The surface this binder covers is a largely helical patch near the C-terminal end of the target sequence, where leucines and a valine lie among polar side chains. The target is an armadillo repeat-containing domain-containing protein from Eumetazoa, possibly just one domain of it.

Target sequence: MSMGTDFQRHRIVQEDFSAGRCLVESLRRGPKNLQVLVNGASLIANLAMGEQDQMSLRDCLEAMCQVTSSHSKHKDVQTHVSRALANFAQFHQNSSILIKCLPDIIKVHLMSGNEVIRCHGLRTVIYLLGQQTSQTVDMLSRQGGNDVLTAIGKFPGVTDSVQAALLKIVSPLTPP

The starting design, a 64-residue minibinder: PLSKKELEEIAGRSPHKERVSLALDLFLNGSPKIKKLALETLEEKAERTGDPAIIELAEELRKQ

The two are predicted to dock like this:
Amino acid sequence: MSMGTDFQRHRIVQEDFSAGRCLVESLRRGPKNLQVLVNGASLIANLAMGEQDQMSLRDCLEAMCQVTSSHSKHKDVQTHVSRALANFAQFHQNSSILIKCLPDIIKVHLMSGNEVIRCHGLRTVIYLLGQQTSQTVDMLSRQGGNDVLTAIGKFPGVTDSVQAALLKIVSPLTPP
Amino acid sequence: PLSKKELEEIAGRSPHKERVSLALDLFLNGSPKIKKLALETLEEKAERTGDPAIIELAEELRKQ
């Protein structure tokens, strides 16, 4: 899809969903303007809050997963990407895509020097601990540093089921 | 019963101190169900490893 007439047609019918698809297409071409990516990630993060269109937002979710690794050093981008992924993680239907992104979420968001990015990364992982418990526990036991695991356990409002999942990480303290 | 700082010192003597300290934090901050599960986890690891720090920690937590 070119940025010319076809993109203007999408803009003429203007919905937040259409703007999200235009961002996904721009990402596939490799955008050179980081402000476009920052603004697009912010829009996608807002769209991800609504339950009604999660299936229609699947391409946006996949794009945010790609941006997590491809723009890992750009804190303004990752602030909105981390918020988008956390908002997507509220909805169980997204968990299979998010679990594939989890290594990047741990590396880029949970280990970020930025407190806001870390907070959103923690939201994502806590949702995944409730949705894909075994896979999330396995990944955290391999890649999670002790600071990350402590932050999960102390996160406000964390449930007993999340805390019990963390104890599964403790169980293999000393393999034979 | 020992203070939080004293319990953390016991946990710090374990060669597995990072994970033992996580279990201790979950015990101290958790609901009654989580406290029970955390203690059971530590007792199981104490039995499997023989780690004196984990054994001592579990004994002290049973007094809580």
């Amino acid at each position: 899809m070119s940025m010319g007439t076809d993109f203007q047609r999408h803009r003429i019918v203007q919905e937040d969903f259409s703007a999200g698809r235009c961002l996904v297409e721009s990402l596939r071409r490799g955008p050179k303007n980081l402000q476009v990516l920052v603004n697009g990630a912010s829009l996608i993060a807002n769209l991800a809050m609504g339950e009604q269109d999660q299936m229609s937002l699947r391409d946006c979710l996949e794009a945010m997963c790609q941006v997590t690794s491809s723009h890992s050093k750009h804190k303004d981008v990752q602030t909105h990407v981390s918020r988008a992924l956390a908002n997507f993680a509220q909805f169980h239907q997204n968990s299979s895509i998010l679990i594939k992104c989890l290594p990047d979420i741990i590396k880029v968001h949970l280990m970020s020097g930025n407190e806001v990015i870390r907070c959103h990364g923690l939201r994502t992982v806590i949702y995944l601990l409730g949705q894909q418990t075994s896979q999330t526990v396995d990944m955290l036991s391999r890649q999670g540093g002790n600071d990350v695991l402590t932050a999960i356990g102390k996160f406000p409002g964390v449930t007993d089921s999340v805390q019990a999942a963390l104890l599964k990480i403790v169980s293999p303290l000393t393999p034979p | 019963p020992l203070s939080k700082k004293e319990l953390e010192e016991i946990a710090g003597r374990s060669p597995h101190k990072e994970r033992v300290s996580l279990a201790l934090d979950l015990f101290l901050n958790g609901s009654p169900k989580i406290k029970k599960l955390a203690l059971e986890t530590l007792e199981e690891k104490a039995e499997r490893t023989g780690d004196p720090a984990i054994i001592e920690l579990a004994e002290e937590l049973r007094k809580q």

Every structure here is modelled, and every effect on binding comes from calculation rather than experiment. Each step makes one swap in the parent, the best design so far.

What happens with L37->Q, when the binder's L37, in helix 3, rests against target A164 and L167?

Prediction: The swap is disfavored by the calculation, and leucine stays. Glutamine only grazes those residues, and its polar amide is probably a poorer cover for their nonpolar side chains.

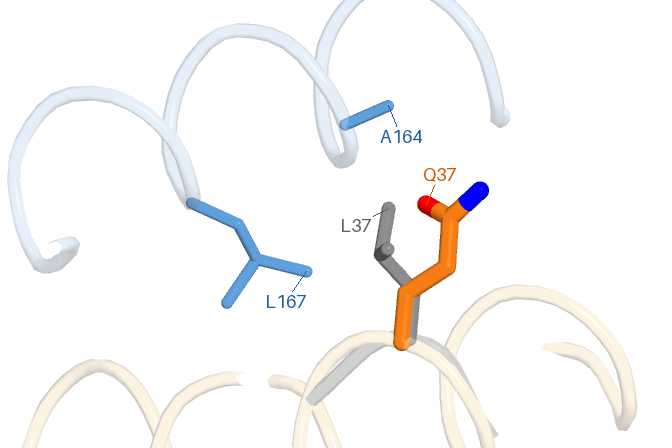
L37->Q beside target A164 and L167, with the old side chain gray, the new one orange and target residues blue. Here and below, any dashes link polar atoms that lie close in one sampled model; the text goes by what most predictions agree on, which may be fewer bonds.

Does P15->K matter, given that this binder loop proline has no lasting contact with the target?

Prediction: The design is more likely to bind, by the model, and becomes the parent. Lysine finds no steady partner either, and binder L22 loses touch with target V170. The contacts do not explain the gain.

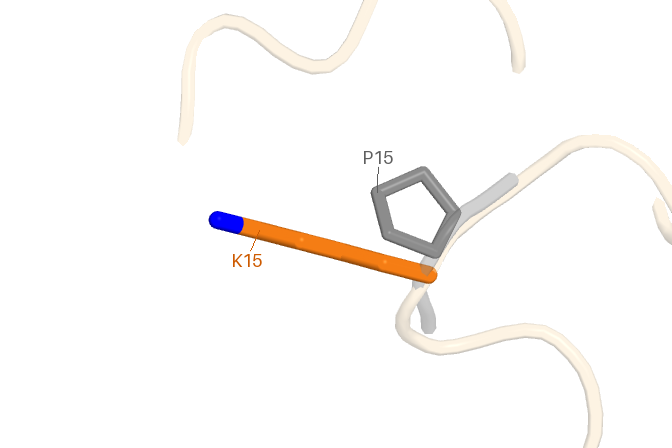
P15->K, with no target residue near enough to draw.

In binder helix 2, L26 lies against target Q163 and L167. What does L26->I do?

Prediction: The swap is predicted to be tolerated, without a gain, so the parent stands. Isoleucine meets target L166 and L167, while binder L22 regains target V170. A hydrocarbon of the same size seems to serve about equally well.

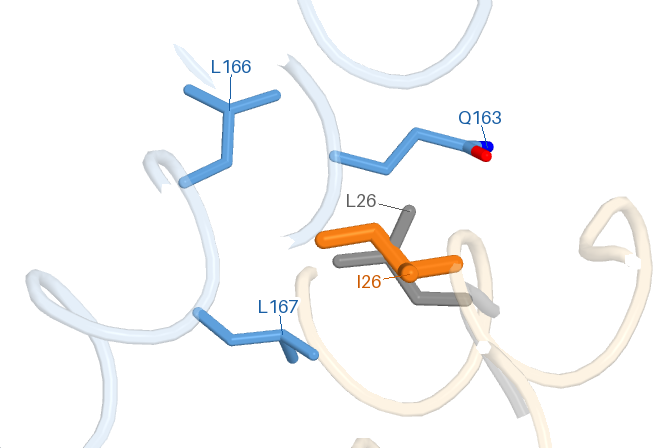
L26->I with target Q163, L166 and L167.

How does L37->K fare, putting a charge where the binder's leucine covers target A164 and L167?

Prediction: The predicted effect is negative, and the swap is dropped. Lysine hardly reaches either residue, although binder L22 recovers target V170. Together with the glutamine result, this suggests that the spot prefers a nonpolar partner.

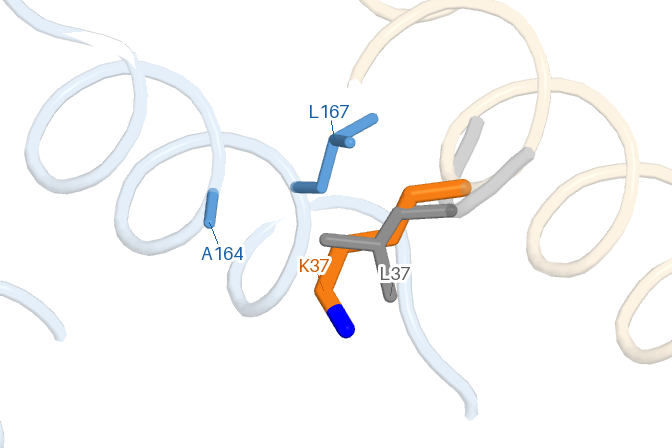
L37->K with target A164 and L167.

What about L26->E, which sets an acid where the binder's leucine meets target Q163 and L167?

Prediction: By the model, this design is far less likely to bind, so L26 remains. Glutamate touches the same pair, and binder L22 regains target V170. The likely cost is removing water from a charged group beside a leucine, with no salt bridge in return.

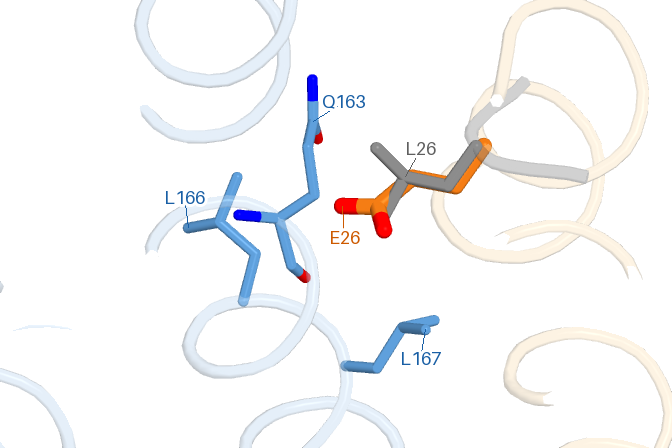
L26->E near target Q163, L166 and L167.

The binder's loop residue G30 just brushes target Q163. What follows from G30->Y?

Prediction: The calculation strongly disfavors it, and glycine is retained. The binder can no longer be placed reliably on the target. The loop may need glycine's backbone freedom, or may lack room for a ring.

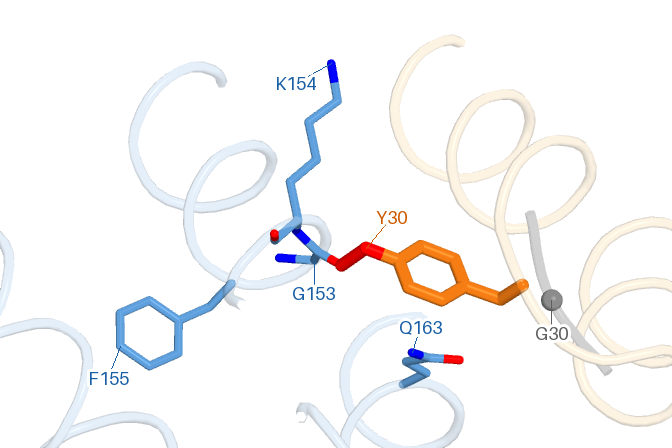
G30->Y with target G153, K154, F155 and Q163.

On binder helix 3, T41 sits against target V170. What comes of enlarging it with T41->W?

Prediction: The swap is predicted to be severely damaging and is discarded. No trustworthy bound arrangement emerges. Tryptophan is plausibly too bulky for the space between this helix and the target.

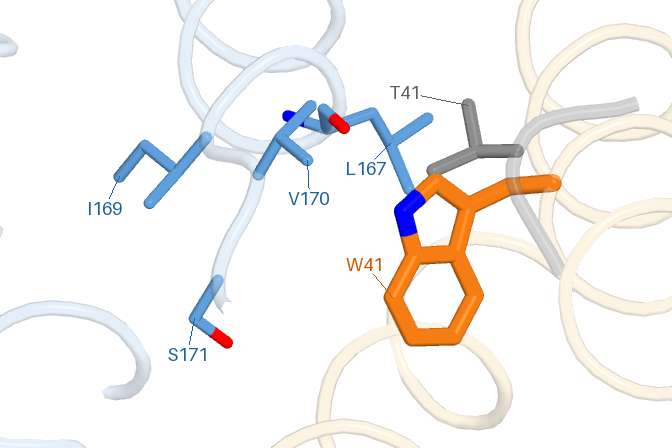
T41->W with target L167, I169, V170 and S171.

Binder I34, also in helix 3, nestles against target D160, Q163 and A164. How does I34->M compare?

Prediction: The predicted effect is strongly negative, and isoleucine stays. The model is unsure how this variant docks. Methionine is also hydrophobic, so the problem may be its longer, more flexible shape.

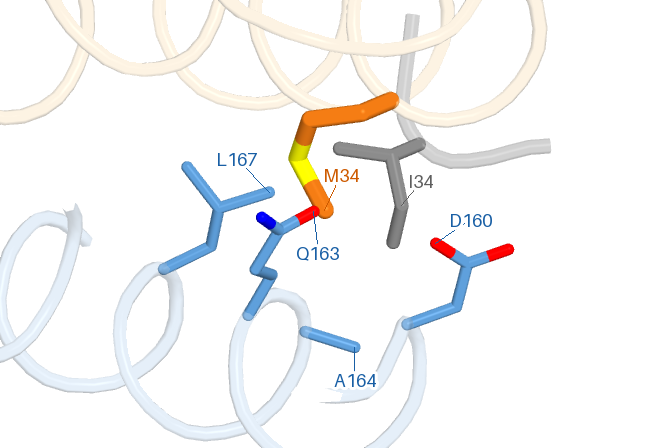
I34->M among target D160, Q163, A164 and L167.

What if E18->L removes the charge from the binder's helix 2 glutamate, which leans on target N146?

Prediction: The calculation is essentially indifferent, and the parent keeps E18. Leucine still touches N146, and binder L26 adds target L166. The charge appears unnecessary for this contact.

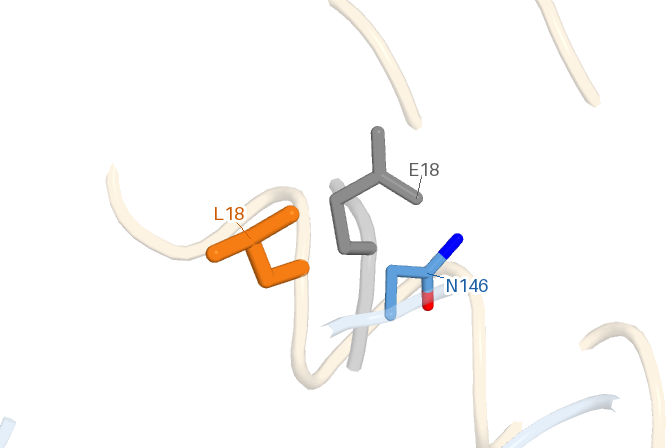
E18->L beside target N146.

Does I34->L make a difference, replacing the binder's isoleucine with its isomer against target D160, Q163 and A164?

Prediction: The variant is much less likely to bind, by the model, and is set aside. Its position on the target is uncertain. Leucine branches one carbon farther from the backbone, which suggests that this site depends on shape as well as volume.

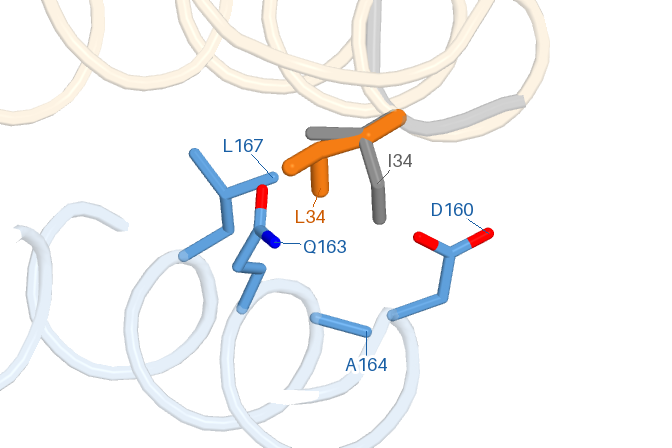
I34->L, laid onto the parent's pose, with target D160, Q163, A164 and L167.

R19, in binder helix 2, hydrogen-bonds to the backbone of target S141 and lies along target L149, I169 and V170. What does R19->A do?

Prediction: This swap is heavily disfavored by the calculation and goes no further. Alanine keeps only the V170 contact. Losing arginine's reach, its charge or both is the probable cause.

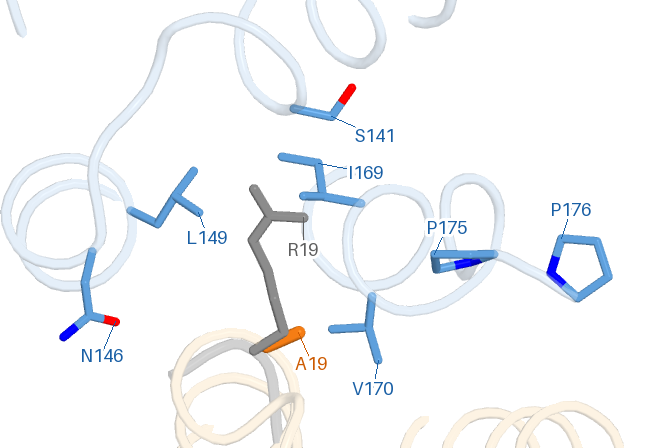
R19->A with target residues including S141, L149, I169 and V170.

And R19->K, applied to that same binder arginine with its bond to target S141 and its nonpolar contacts?

Prediction: The predicted effect is about neutral, and arginine is kept. Lysine, like alanine, touches only target V170, so its own contacts do not explain the difference. Its charge may help, as may new contacts from binder L22 to target V170 and binder T41 to target L167.

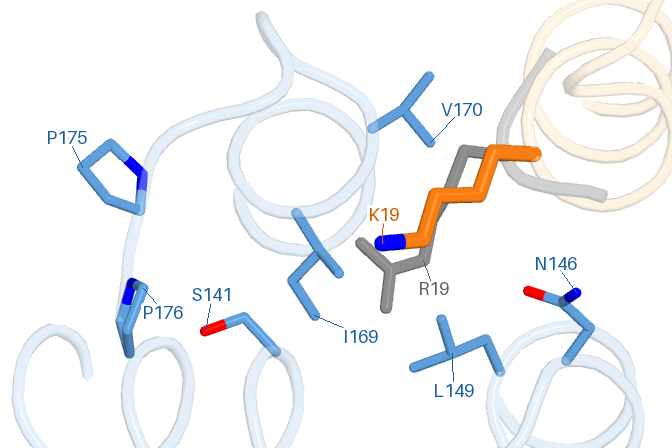
R19->K with target residues including S141, L149, I169 and V170.

The binder's loop residue S31 hydrogen-bonds to target D160. What is the effect of S31->W?

Prediction: It is predicted to be highly damaging, so serine stays. The model settles on no dependable complex. Tryptophan removes a hydroxyl suited to aspartate and probably crowds the loop, though this step cannot separate the two effects.

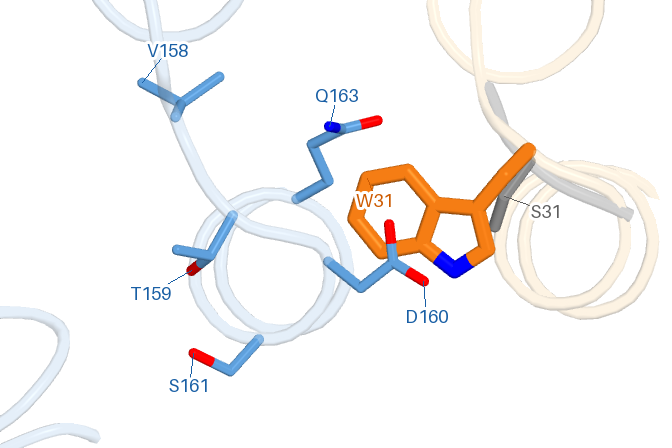
S31->W, laid onto the parent's pose, with target V158, T159, D160, S161 and Q163.

In binder helix 2, A23 touches target V170. How does the design respond to A23->V?

Prediction: The swap is favored by the calculation and joins K15 in the new parent. Valine rests on target L167 instead, and binder H16 gains target L173. Binder R19 trades its bond to target S141 and its packing against I169 for hydrogen bonds to N146 and the I169 backbone, while binder T41 leaves target V170. The extra bulk may seat the binder more snugly, with the benefit spread over several residues.

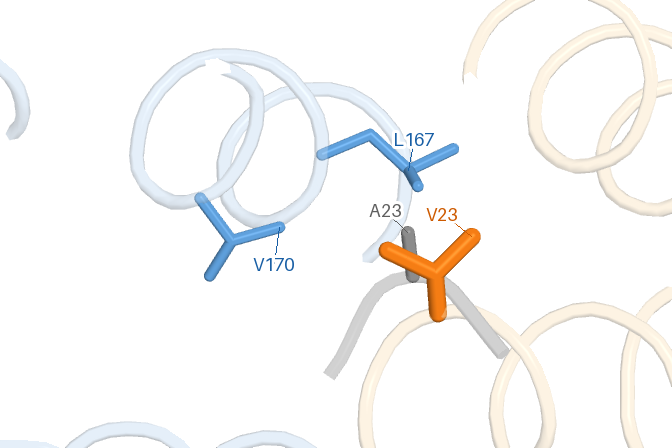
A23->V with target L167 and V170.

What does I34->R bring, placing a positive charge where the binder's isoleucine meets target D160, Q163 and A164?

Prediction: The predicted effect is large and negative, and the parent is unchanged. No reliable docking is found, despite the nearby aspartate. As with methionine and leucine, losing isoleucine's compact shape is a plausible reason.

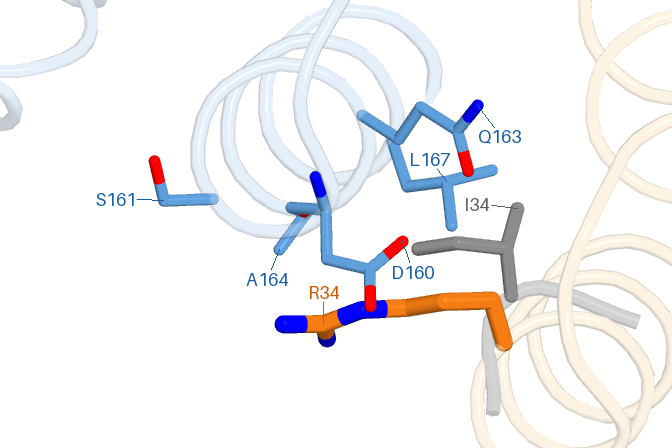
I34->R among target D160, S161, Q163, A164 and L167.

Binder L26 now contacts target Q163, L166 and L167. How does an aromatic ring fare there, with L26->F?

Prediction: Binding becomes far less likely, by the model, and leucine is retained. Phenylalanine keeps both target leucines but loses Q163. Taken with isoleucine and glutamate, it suggests a site that wants a nonpolar side chain of roughly leucine's size.

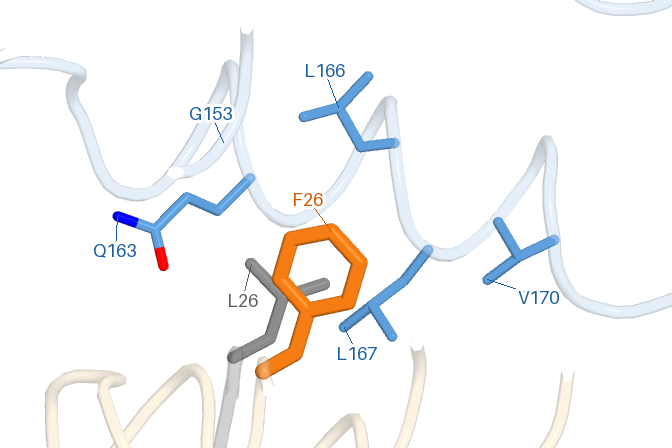
L26->F with target G153, Q163, L166, L167 and V170.

Binder R19 now hydrogen-bonds to target N146 and the I169 backbone, and touches V170, L173 and P175. What does R19->K do in this parent?

Prediction: Here the calculation disfavors it, and arginine remains. Lysine touches N146 and V170 but makes neither hydrogen bond. Binder H16 and L22 lose target L173 and T150 respectively, binder R48 picks up L173, and binder K45 shifts its backbone bond from target S171 to V170. Arginine's forked head probably bridges partners that lysine cannot, so a swap tolerated in one parent can cost something in another.

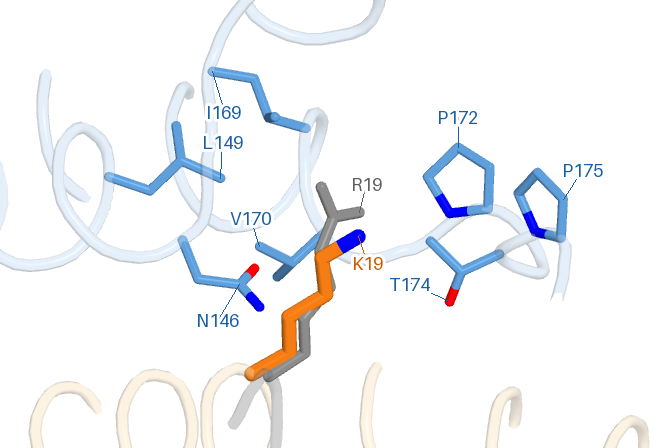
R19->K with target residues including N146, I169, V170 and P175.

K45, in binder helix 3, hydrogen-bonds to the backbone of target S171 and lies against S171 and L173. What happens with K45->M?

Prediction: The swap is predicted to be advantageous and is carried forward. Methionine gives up the hydrogen bond, keeps both neighbours and adds target V170, while binder T41 gains target L167. An uncharged, flexible chain probably suits this largely nonpolar patch well enough to outweigh the lost bond.

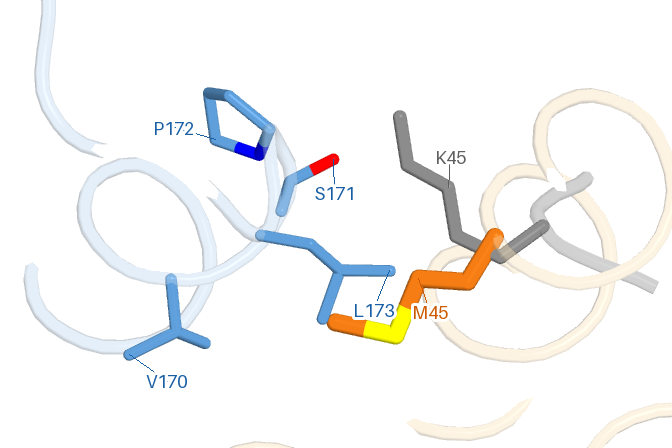
K45->M with target V170, S171, P172 and L173.

The best design overall carries P15->K + A23->V + K45->M. By the model, it is far more likely to bind than the starting design, and its interface is predicted with confidence.

Final sequence: PLSKKELEEIAGRSKHKERVSLVLDLFLNGSPKIKKLALETLEEMAERTGDPAIIELAEELRKQ

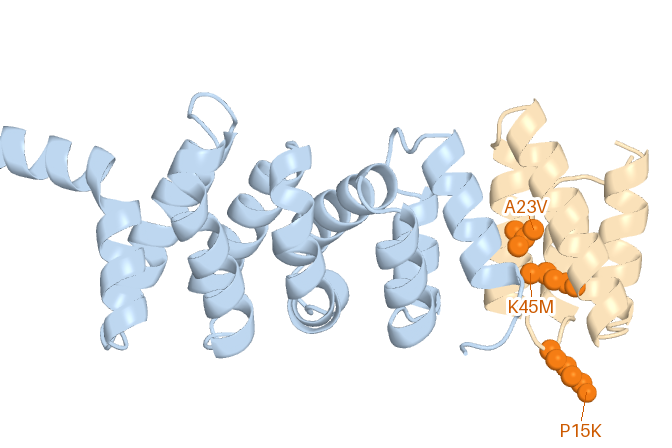
The final complex, with the target pale blue, the binder pale orange and the side chains changed from the start as orange spheres.

So what does this target want from a binder? The predictions favor moderately sized nonpolar side chains over target L167, V170 and L173: valine at binder position 23, leucine or isoleucine at 26, and methionine at 45. Leucine is preferred to glutamine or lysine at 37, although it is not a steady contact in the final model. Around target D160, Q163 and A164, they favor isoleucine specifically at binder position 34, with a hydrogen-bonding serine at 31 and glycine at 30.

Arginine is favored at binder position 19, where it links target N146 and the I169 backbone. Position 18 accepts glutamate or leucine, and lysine is favored over proline at 15 without a direct contact. Binder H16, L22 and A38 complete the interface but are untested. The changes the predictions most warn against are large rings at 26, 30, 31 or 41, an acid at 26, alanine at 19, and even conservative replacements of I34.